Engineer: The target is an MmcQ/YjbR family DNA-binding protein from Bacillota, possibly a single domain of it: MLRHRHNRKWFAVVMEVPRCKLHLEGEGTVDVLNLKCEPLMIGPLRHEPGVLPAYHMNKEHWITILLDSPFPPETIRSLLDLSFDLTR

The starting binder is a nanobody, numbered sequentially along its chain: QVQLVESGGGLVRPGGSLRLSCAASGSTSSIRSTGWYRQAPGKQRELVARILPDDGAFYADSVKGRFTISRDNAKNAVYLQMNSLKPEDTAVYYCNAIASGRYRESYWGQGTQVTVSS

The two are predicted to dock like this:
């Protein structure tokens, strides 16, 4: 879990989540990353491989990314920087 | 440090077009995303379009199909092509860049006025 020191707001949340809770096939758990996003980005992003509706976060402001997925790492870094800026 | 300068605003009739430019200088290799925001009198600033490093582009519903965000990395510039302009598009348009690095700085330009009127 990553949080700003000055206002205590989360900007990145890493979780280990059972596959069934994410409606995924197979046994066991997966690692996910929750990031805050601008609402206009959420719909298009959720159509990308490895991006799901937010788990345990407001679905209108957050997305969930499967860390073991084809979703590009460079895009994750950009979305992290955006989440940091949105919550600063 | 990154400096952003917007240009291309002006007065245009409904149905017209404008192309806004956002020129970046300084530590431009650190920029992770660029967005266009607008603020009409008496309203809050709103995100209009954003472009990511992979050229993924995102738009507010109110401008989809009319506006196109694009990037020219050789010129360190991001553009907003605005077509089929309406009076409700009247606003000051701001360029915003979010940079990577230790402090993850966010930068804003001075704004450029767009006025759509008969």
């Amino acid at each position: 879990m990553l949080r700003h020191r000055h206002n205590r707001k989360w900007f990145a949340v890493v979780m280990e989540v059972p596959r069934c809770k994410l409606h995924l096939e197979g046994e066991g758990t997966v690692d996910v990353l929750n990031l805050k996003c601008e609402p206009l980005m959420i719909g298009p992003l959720r159509h990308e491989p490895g991006v799901l509706p937010a788990y345990h976060m407001n679905k209108e402001h957050w997305i969930t990314i499967l860390l073991d997925s084809p979703f590009p790492p460079e895009t994750i870094r950009s979305l992290l920087d955006l989440s940091f800026d949105l919550t600063r | 440090q990154v400096q952003l300068v917007e240009s291309g605003g002006g007065l245009v009739r409904p149905g017209g077009s404008l192309r806004l430019s956002c020129a970046a200088s300084g530590s431009t290799s650190s920029i992770r995303s660029t967005g266009w925001y607008r603020q009409a009198p008496g309203k809050q600033r709103e995100l209009v379009a954003r472009i990511l490093p992979d050229d993924g582009a995102f738009y507010a519903d109110s401008v989809k199909g009319r506006f196109t965000i694009s990037r020219d990395n050789a010129k360190n510039a991001v553009y907003l092509q605005m077509n089929s302009l309406k009076p409700e598009d009247t606003a000051v348009y701001y360029c915003n860049a979010i940079a990577s690095g230790r402090y993850r700085e966010s930068y804003w330009g001075q704004g450029t006025q767009v006025t759509v009127s008969s």

How does it sit?

Analyst: Every structure and outcome here is computed, with no binding measured. The nanobody lies against a largely helical face. Its CDR2 covers the target's hydrophobic Met41, Pro44 and Leu45, while CDR3 reaches Asp81, Leu82, Phe84 and Asp85. Binder Arg32, Arg50 and Arg104 form salt bridges with target carboxylates.

Engineer: What about leucine 52 to methionine, proline 53 to valine, phenylalanine 58 to leucine and isoleucine 98 to alanine together?

Analyst: In the starting design, our template, Leu52 and Phe58 share target Met41, Pro53 meets Ser78, and Ile98 lies against Asp81, Leu82 and Asp85. The predicted loss is large, with no reliable pose. Reduced hydrophobic coverage may be responsible, but no single substitution can be blamed.

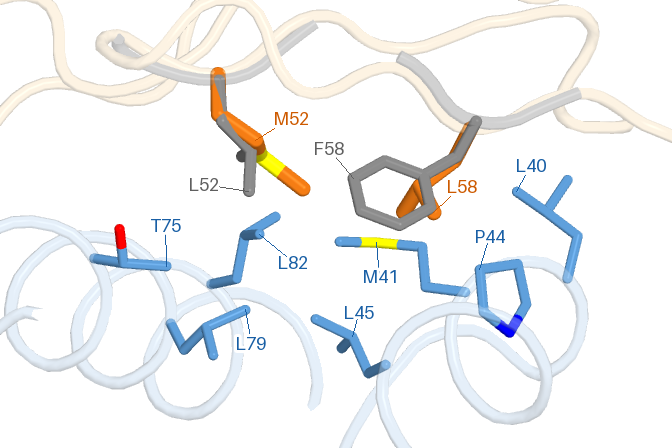
Phenylalanine 58 to leucine and leucine 52 to methionine, overlaid on the template pose near target Met41 and Leu45, with old side chains gray, new ones orange and target residues blue. Only one of the repeated predictions is pictured each time, with dashes for its possible hydrogen bonds; a bond that most other predictions lack is treated as absent in the text.

Engineer: And leucine 52 to lysine, phenylalanine 58 to glutamine, tyrosine 59 to histidine and serine 106 to threonine?

Analyst: The first two cover target Met41, Tyr59 grazes Leu40, and Ser106 hydrogen-bonds to Asp85. The set is predicted to destabilize the complex greatly, leaving its placement uncertain. Polar groups on a hydrophobic patch are a plausible cause.

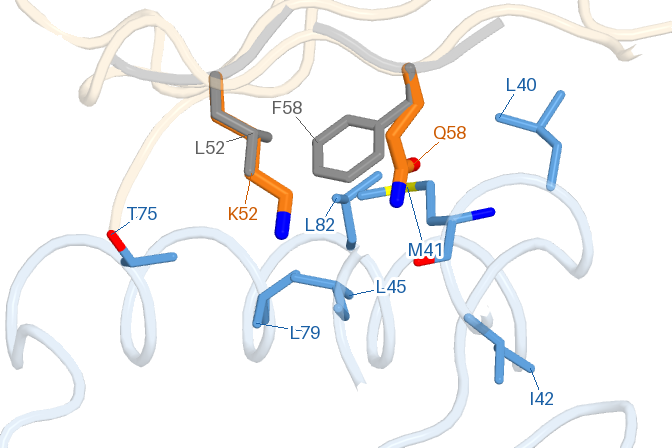
Phenylalanine 58 to glutamine and leucine 52 to lysine, overlaid on the template pose near target Met41 and Leu45.

Engineer: What does serine 106 to valine do alone?

Analyst: It replaces the CDR3 hydroxyl bonded to target Asp85. That brings a predicted loss and no dependable pose, probably because valine cannot donate the hydrogen bond.

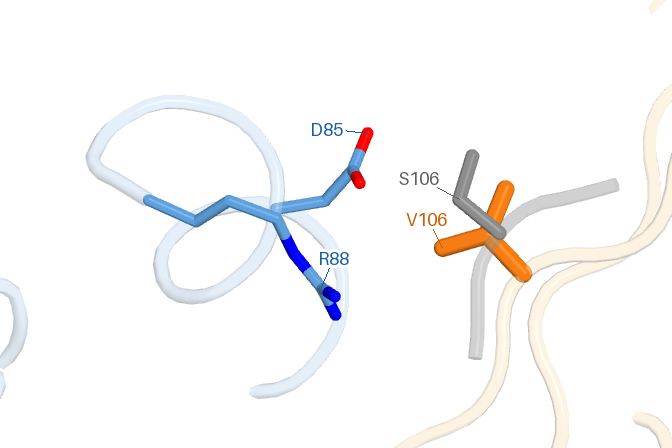
Serine 106 to valine, with target Asp85 and Arg88.

Engineer: Suppose we combine arginine 32 to glutamate, arginine 50 to serine, tyrosine 59 to proline and isoleucine 98 to valine.

Analyst: The arginines pair with target Asp81 and Glu38 respectively, Tyr59 skims Leu40, and Ile98 touches Leu82. This variant is predicted to destabilize the complex, and its docking is unresolved. Giving up both salt bridges may matter, though the effects cannot be separated.

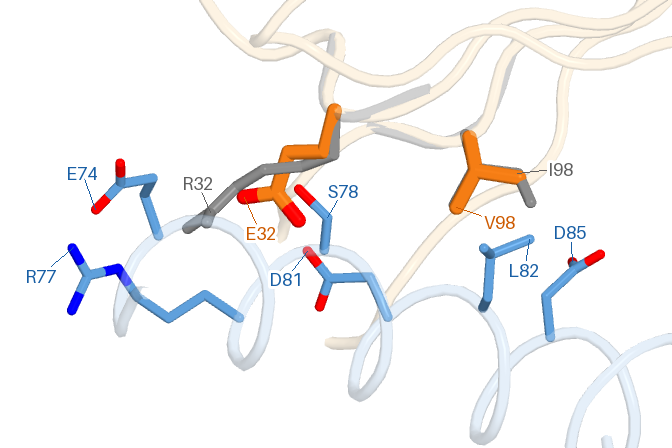
Arginine 32 to glutamate and isoleucine 98 to valine, overlaid on the template pose near target Arg77, Asp81 and Leu82.

Engineer: How about arginine 50 to tyrosine, isoleucine 98 to valine, tyrosine 103 to glycine and arginine 104 to tryptophan?

Analyst: Here the arginines bridge to target Glu38 and Asp81, Ile98 meets Leu82, and Tyr103 brushes Phe84 and Arg88. A large predicted loss follows, without a trustworthy pose. Again two positive charges leave an acidic surface, which may contribute.

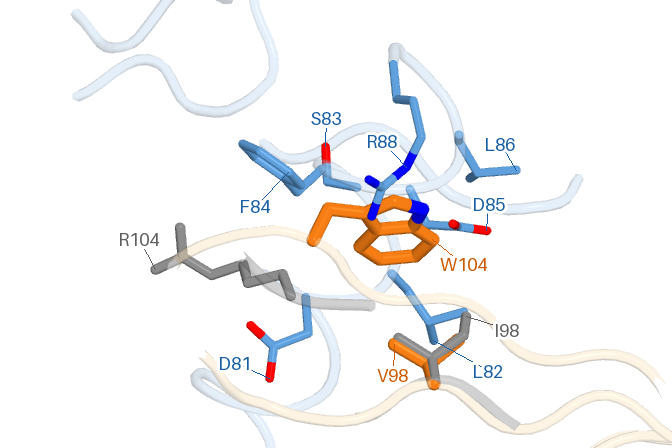
Arginine 104 to tryptophan and isoleucine 98 to valine, overlaid on the template pose near target Asp81, Phe84 and Asp85.

Engineer: What happens with serine 33 to alanine?

Analyst: This CDR1 serine only grazes target Leu82. The substitution is predicted to stabilize the complex and enters the template. Alanine settles against Leu82, while binder Pro53 eases away from Ser78. A methyl group likely suits the leucine better than a hydroxyl does.

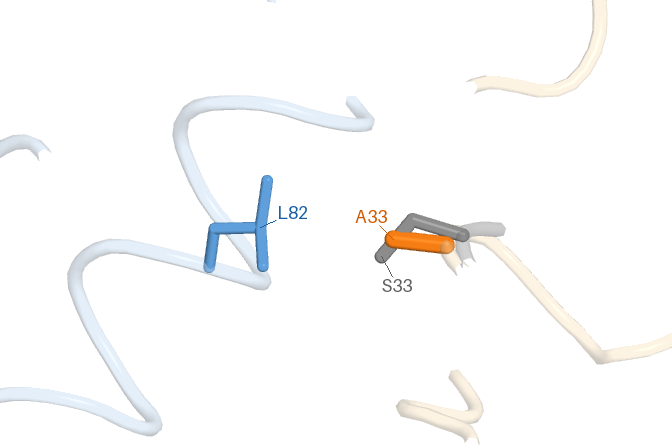
Serine 33 to alanine, with target Leu82.

Engineer: And aspartate 54 to threonine?

Analyst: Asp54, in CDR2, hydrogen-bonds to target Thr75. The result is a predicted gain, also carried forward. Threonine trades that bond for contact with Glu74, and removing a negative charge near this glutamate may be what helps.

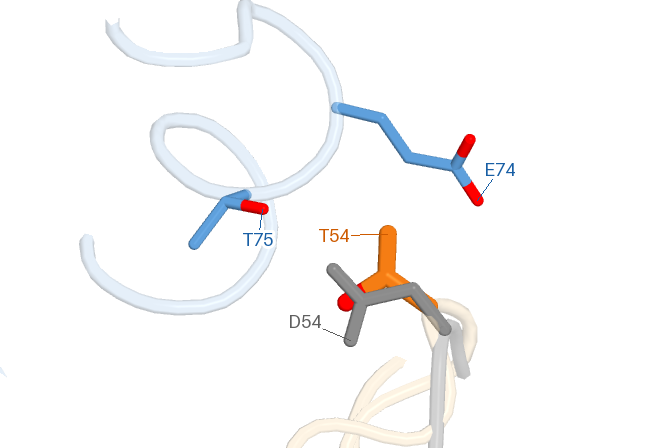
Aspartate 54 to threonine, with target Glu74 and Thr75.

Engineer: What about phenylalanine 58 to tyrosine?

Analyst: The ring rests on target Met41, Pro44 and Leu45. Predicted stability is about the same, so phenylalanine stays. Tyrosine keeps those contacts, suggesting that the ring does the work.

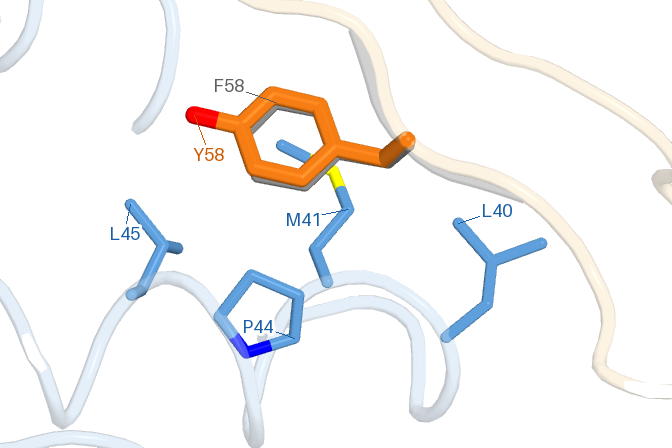
Phenylalanine 58 to tyrosine, with target Met41, Pro44 and Leu45.

Engineer: Leucine 52 to aspartate?

Analyst: Leu52 leans on target Met41. Aspartate is predicted to destabilize the complex severely, and no convincing pose emerges. Burying a carboxylate beside hydrophobic side chains is probably costly.

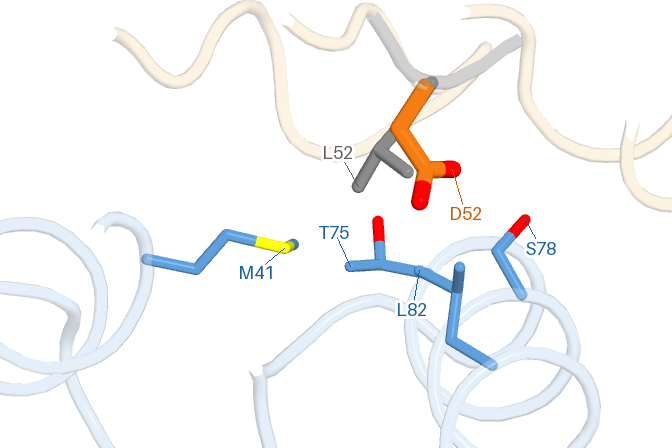
Leucine 52 to aspartate, overlaid on the template pose near target Met41 and Leu82.

Engineer: And leucine 52 to valine?

Analyst: This shortens the side chain touching target Met41, for a predicted loss. Valine meets Ser78 instead, apparently too short to fill leucine's space. Binder Pro53 gains contact with Glu74 and Thr54 bonds to Thr75, without making up the difference.

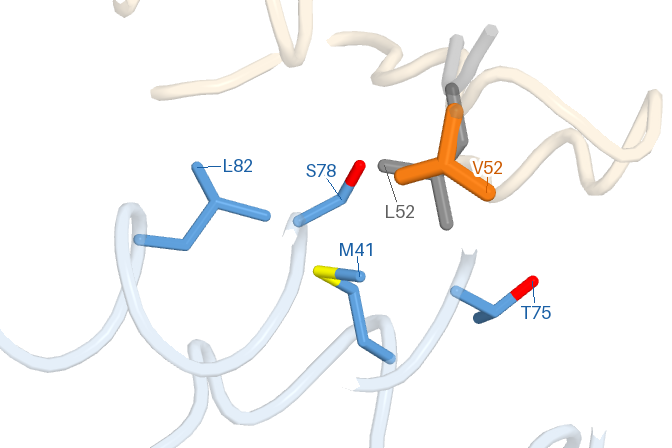
Leucine 52 to valine, with target Met41 and Ser78.

Engineer: How does tyrosine 59 to phenylalanine fare?

Analyst: Tyr59 has only glancing contact with target Leu40. The prediction is essentially unchanged, and the template keeps tyrosine. Phenylalanine is just as peripheral, so the hydroxyl seems unimportant.

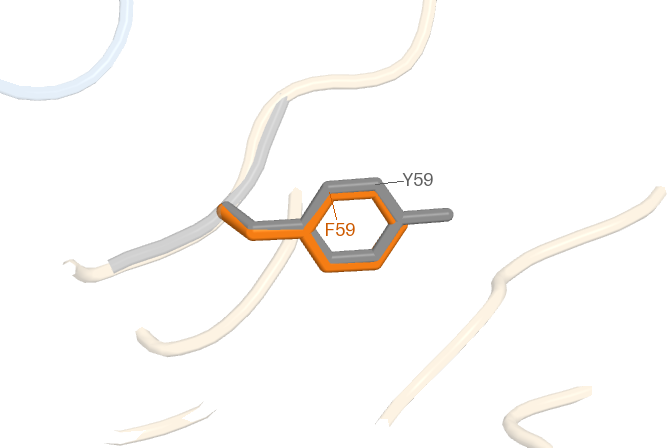
Tyrosine 59 to phenylalanine, with no target residue near enough to draw.

Engineer: What about leucine 52 to phenylalanine?

Analyst: That puts a ring where leucine meets target Met41. It is a large predicted loss. The ring reaches Met41, Ser78, Leu79 and Leu82, but the pose shifts, moving binder Arg32 from around Asp81 toward Asp85 and the like-charged Arg88. The extra bulk probably pushes the interface out of register.

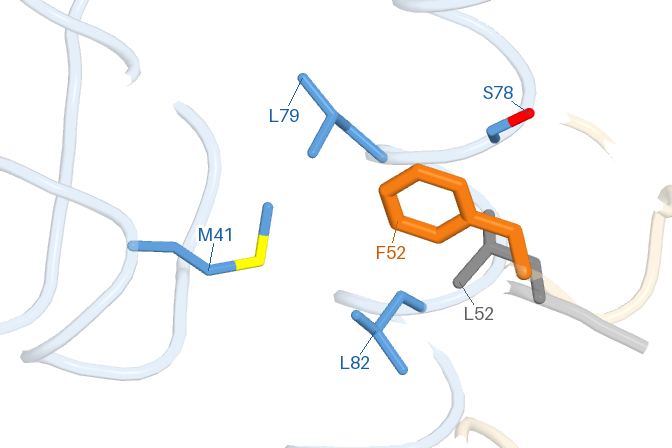
Leucine 52 to phenylalanine, with the old binder overlaid on the new pose near target Met41, Leu79 and Leu82.

Engineer: Tyrosine 59 to methionine?

Analyst: The tyrosine sits at the fringe, by target Leu40. No real change is predicted, so the template stands. Methionine also only skims Leu40, although binder Phe58 now reaches it.

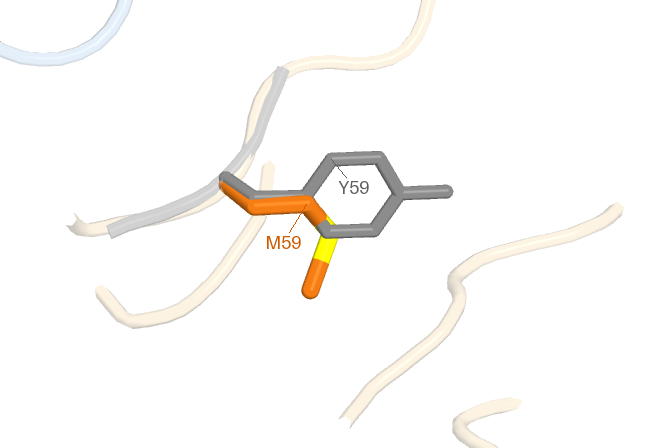
Tyrosine 59 to methionine, with no target residue near enough to draw.

Engineer: And proline 53 to aspartate?

Analyst: In the template, Pro53 only brushes target Glu74 and Ser78. Aspartate is predicted to stabilize the complex and is kept. It hydrogen-bonds to Ser78, which proline cannot do, and that likely helps. Binder Thr54, Phe58 and Ile98 pick up Thr75, Leu40 and Leu82 respectively, while Arg50 leaves Met41 and Arg32 loses a backbone bond to Ser78.

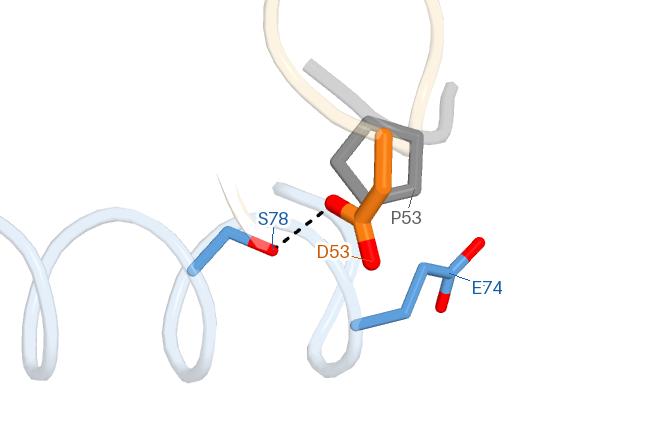
Proline 53 to aspartate, with target Glu74 and Ser78.

Engineer: What does phenylalanine 58 to valine do?

Analyst: The ring now spans target Leu40, Met41, Pro44 and Leu45. The predicted loss is large, and the binder finds no clear position. Valine is presumably too small to cover that patch.

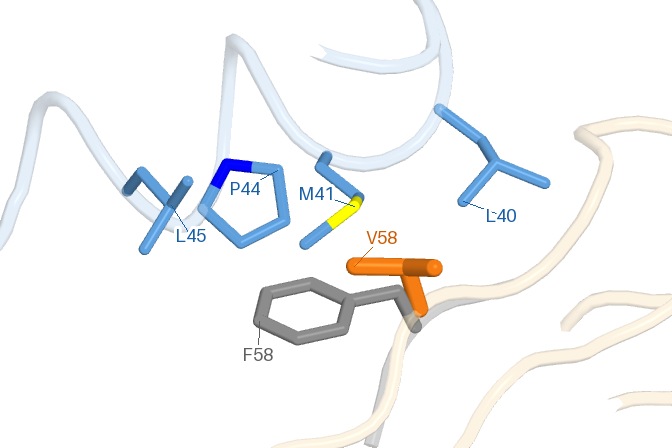
Phenylalanine 58 to valine, overlaid on the template pose near target Leu40, Met41, Pro44 and Leu45.

Engineer: Take glycine 56 to methionine, serine 100 to glycine, tyrosine 103 to histidine and serine 106 to threonine together.

Analyst: Gly56 has no lasting contact, Ser100 grazes target Asp81, Tyr103 skims Phe84 and Arg88, and Ser106 bonds to Asp85. Together they give a predicted gain and become the template. Met56 reaches Glu48, Gly100 remains marginal, His103 makes no stable contact, and Thr106 keeps the hydrogen bond. Binder Asp53 adds a salt bridge to Arg77, Leu52 moves from Met41 to Leu79, and Thr54 releases Thr75. The wider contact and new charge pair may help, but no substitution can take the credit alone.

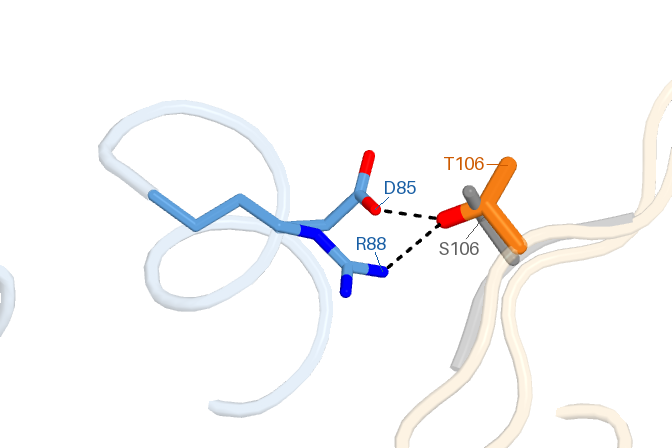
Serine 106 to threonine, with target Asp85 and Arg88.

Engineer: Glycine 100 to aspartate?

Analyst: Gly100 lies just within reach of target Asp81. The substitution is predicted to destabilize the complex. Contact remains marginal, so repulsion between the carboxylates or a changed loop shape is only a guess.

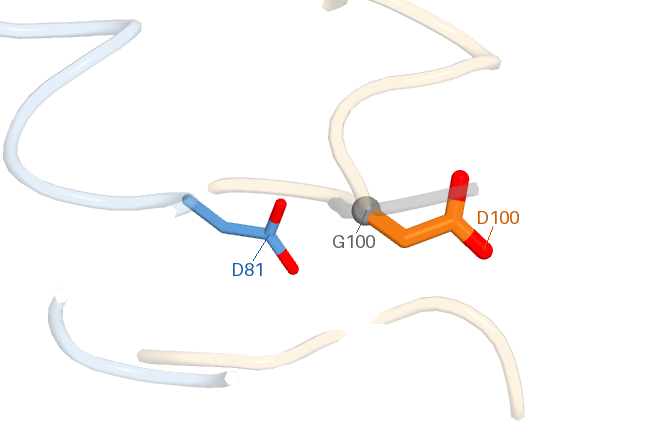
Glycine 100 to aspartate, with target Asp81.

Engineer: How about phenylalanine 58 to arginine?

Analyst: It replaces the ring over target Leu40, Met41, Pro44 and Leu45, and the predicted loss is large. Arginine forms a salt bridge with Glu48 but gives up Leu45. That charge pair seems a poor exchange for aromatic packing.

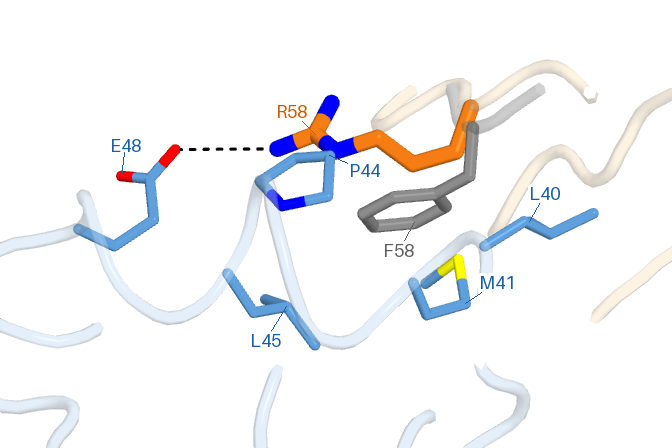
Phenylalanine 58 to arginine, with target Met41, Leu45 and Glu48.

Engineer: And arginine 50 to lysine, leucine 52 to phenylalanine, aspartate 53 to alanine and isoleucine 98 to leucine?

Analyst: Arg50 pairs with target Glu38, Leu52 touches Leu79, Asp53 binds Arg77 and Ser78, and Ile98 meets Leu82 and Asp85. The combination is predicted to destabilize the complex greatly. Lys50 touches Glu38 without a salt bridge, Ala53 loses both partners, and Leu98 adds Asp81. Phe52 spreads from Met41 to Leu82. It was unfavorable alone, and the lost polar contacts may add to the cost.

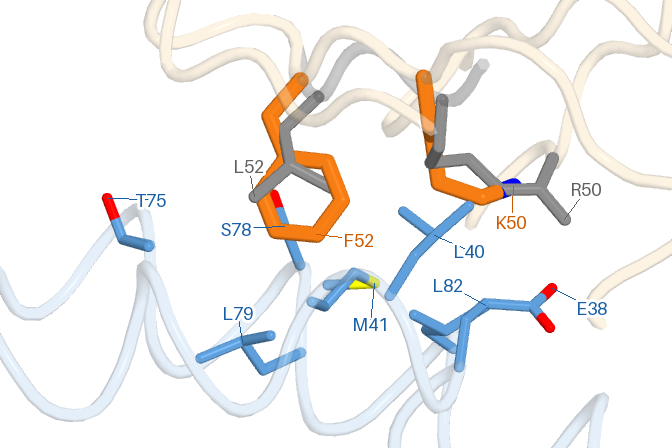
Leucine 52 to phenylalanine and arginine 50 to lysine, with target Glu38, Met41 and Leu79.

Engineer: Which design comes out best overall?

Analyst: The template carrying Ala33, Asp53, Thr54, Met56, Gly100, His103 and Thr106, a large predicted gain over the start with a confidently modelled interface: QVQLVESGGGLVRPGGSLRLSCAASGSTSSIRATGWYRQAPGKQRELVARILDTDMAFYADSVKGRFTISRDNAKNAVYLQMNSLKPEDTAVYYCNAIAGGRHRETYWGQGTQVTVSS

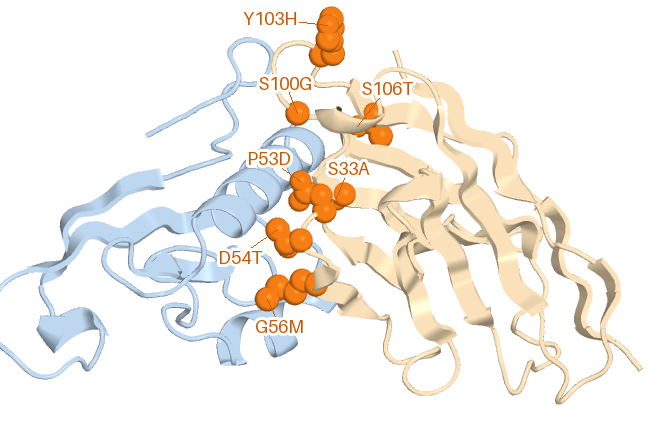
The final complex, with the target pale blue, the binder pale orange and side chains that differ from the start as orange spheres.

Engineer: So what does this target want from a binder?

Analyst: The predictions favor an aromatic ring at binder position 58, over target Leu40, Met41, Pro44 and Leu45, and leucine at 52, where smaller, bulkier and charged replacements all fare worse. Around these, they favor alanine at 33, aspartate at 53 for target Arg77 and Ser78, neutral threonine at 54 beside Glu74, and a hydroxyl at 106 for Asp85.

Binder Arg32 and Arg50 keep their salt bridges to target Asp81 and Glu38, and Ile98 covers Leu82, though none is varied alone. Position 59 tolerates other hydrophobic residues. The things to avoid are aspartate at 100, a small or charged side chain at 58, and extra contacts bought by displacing the pose.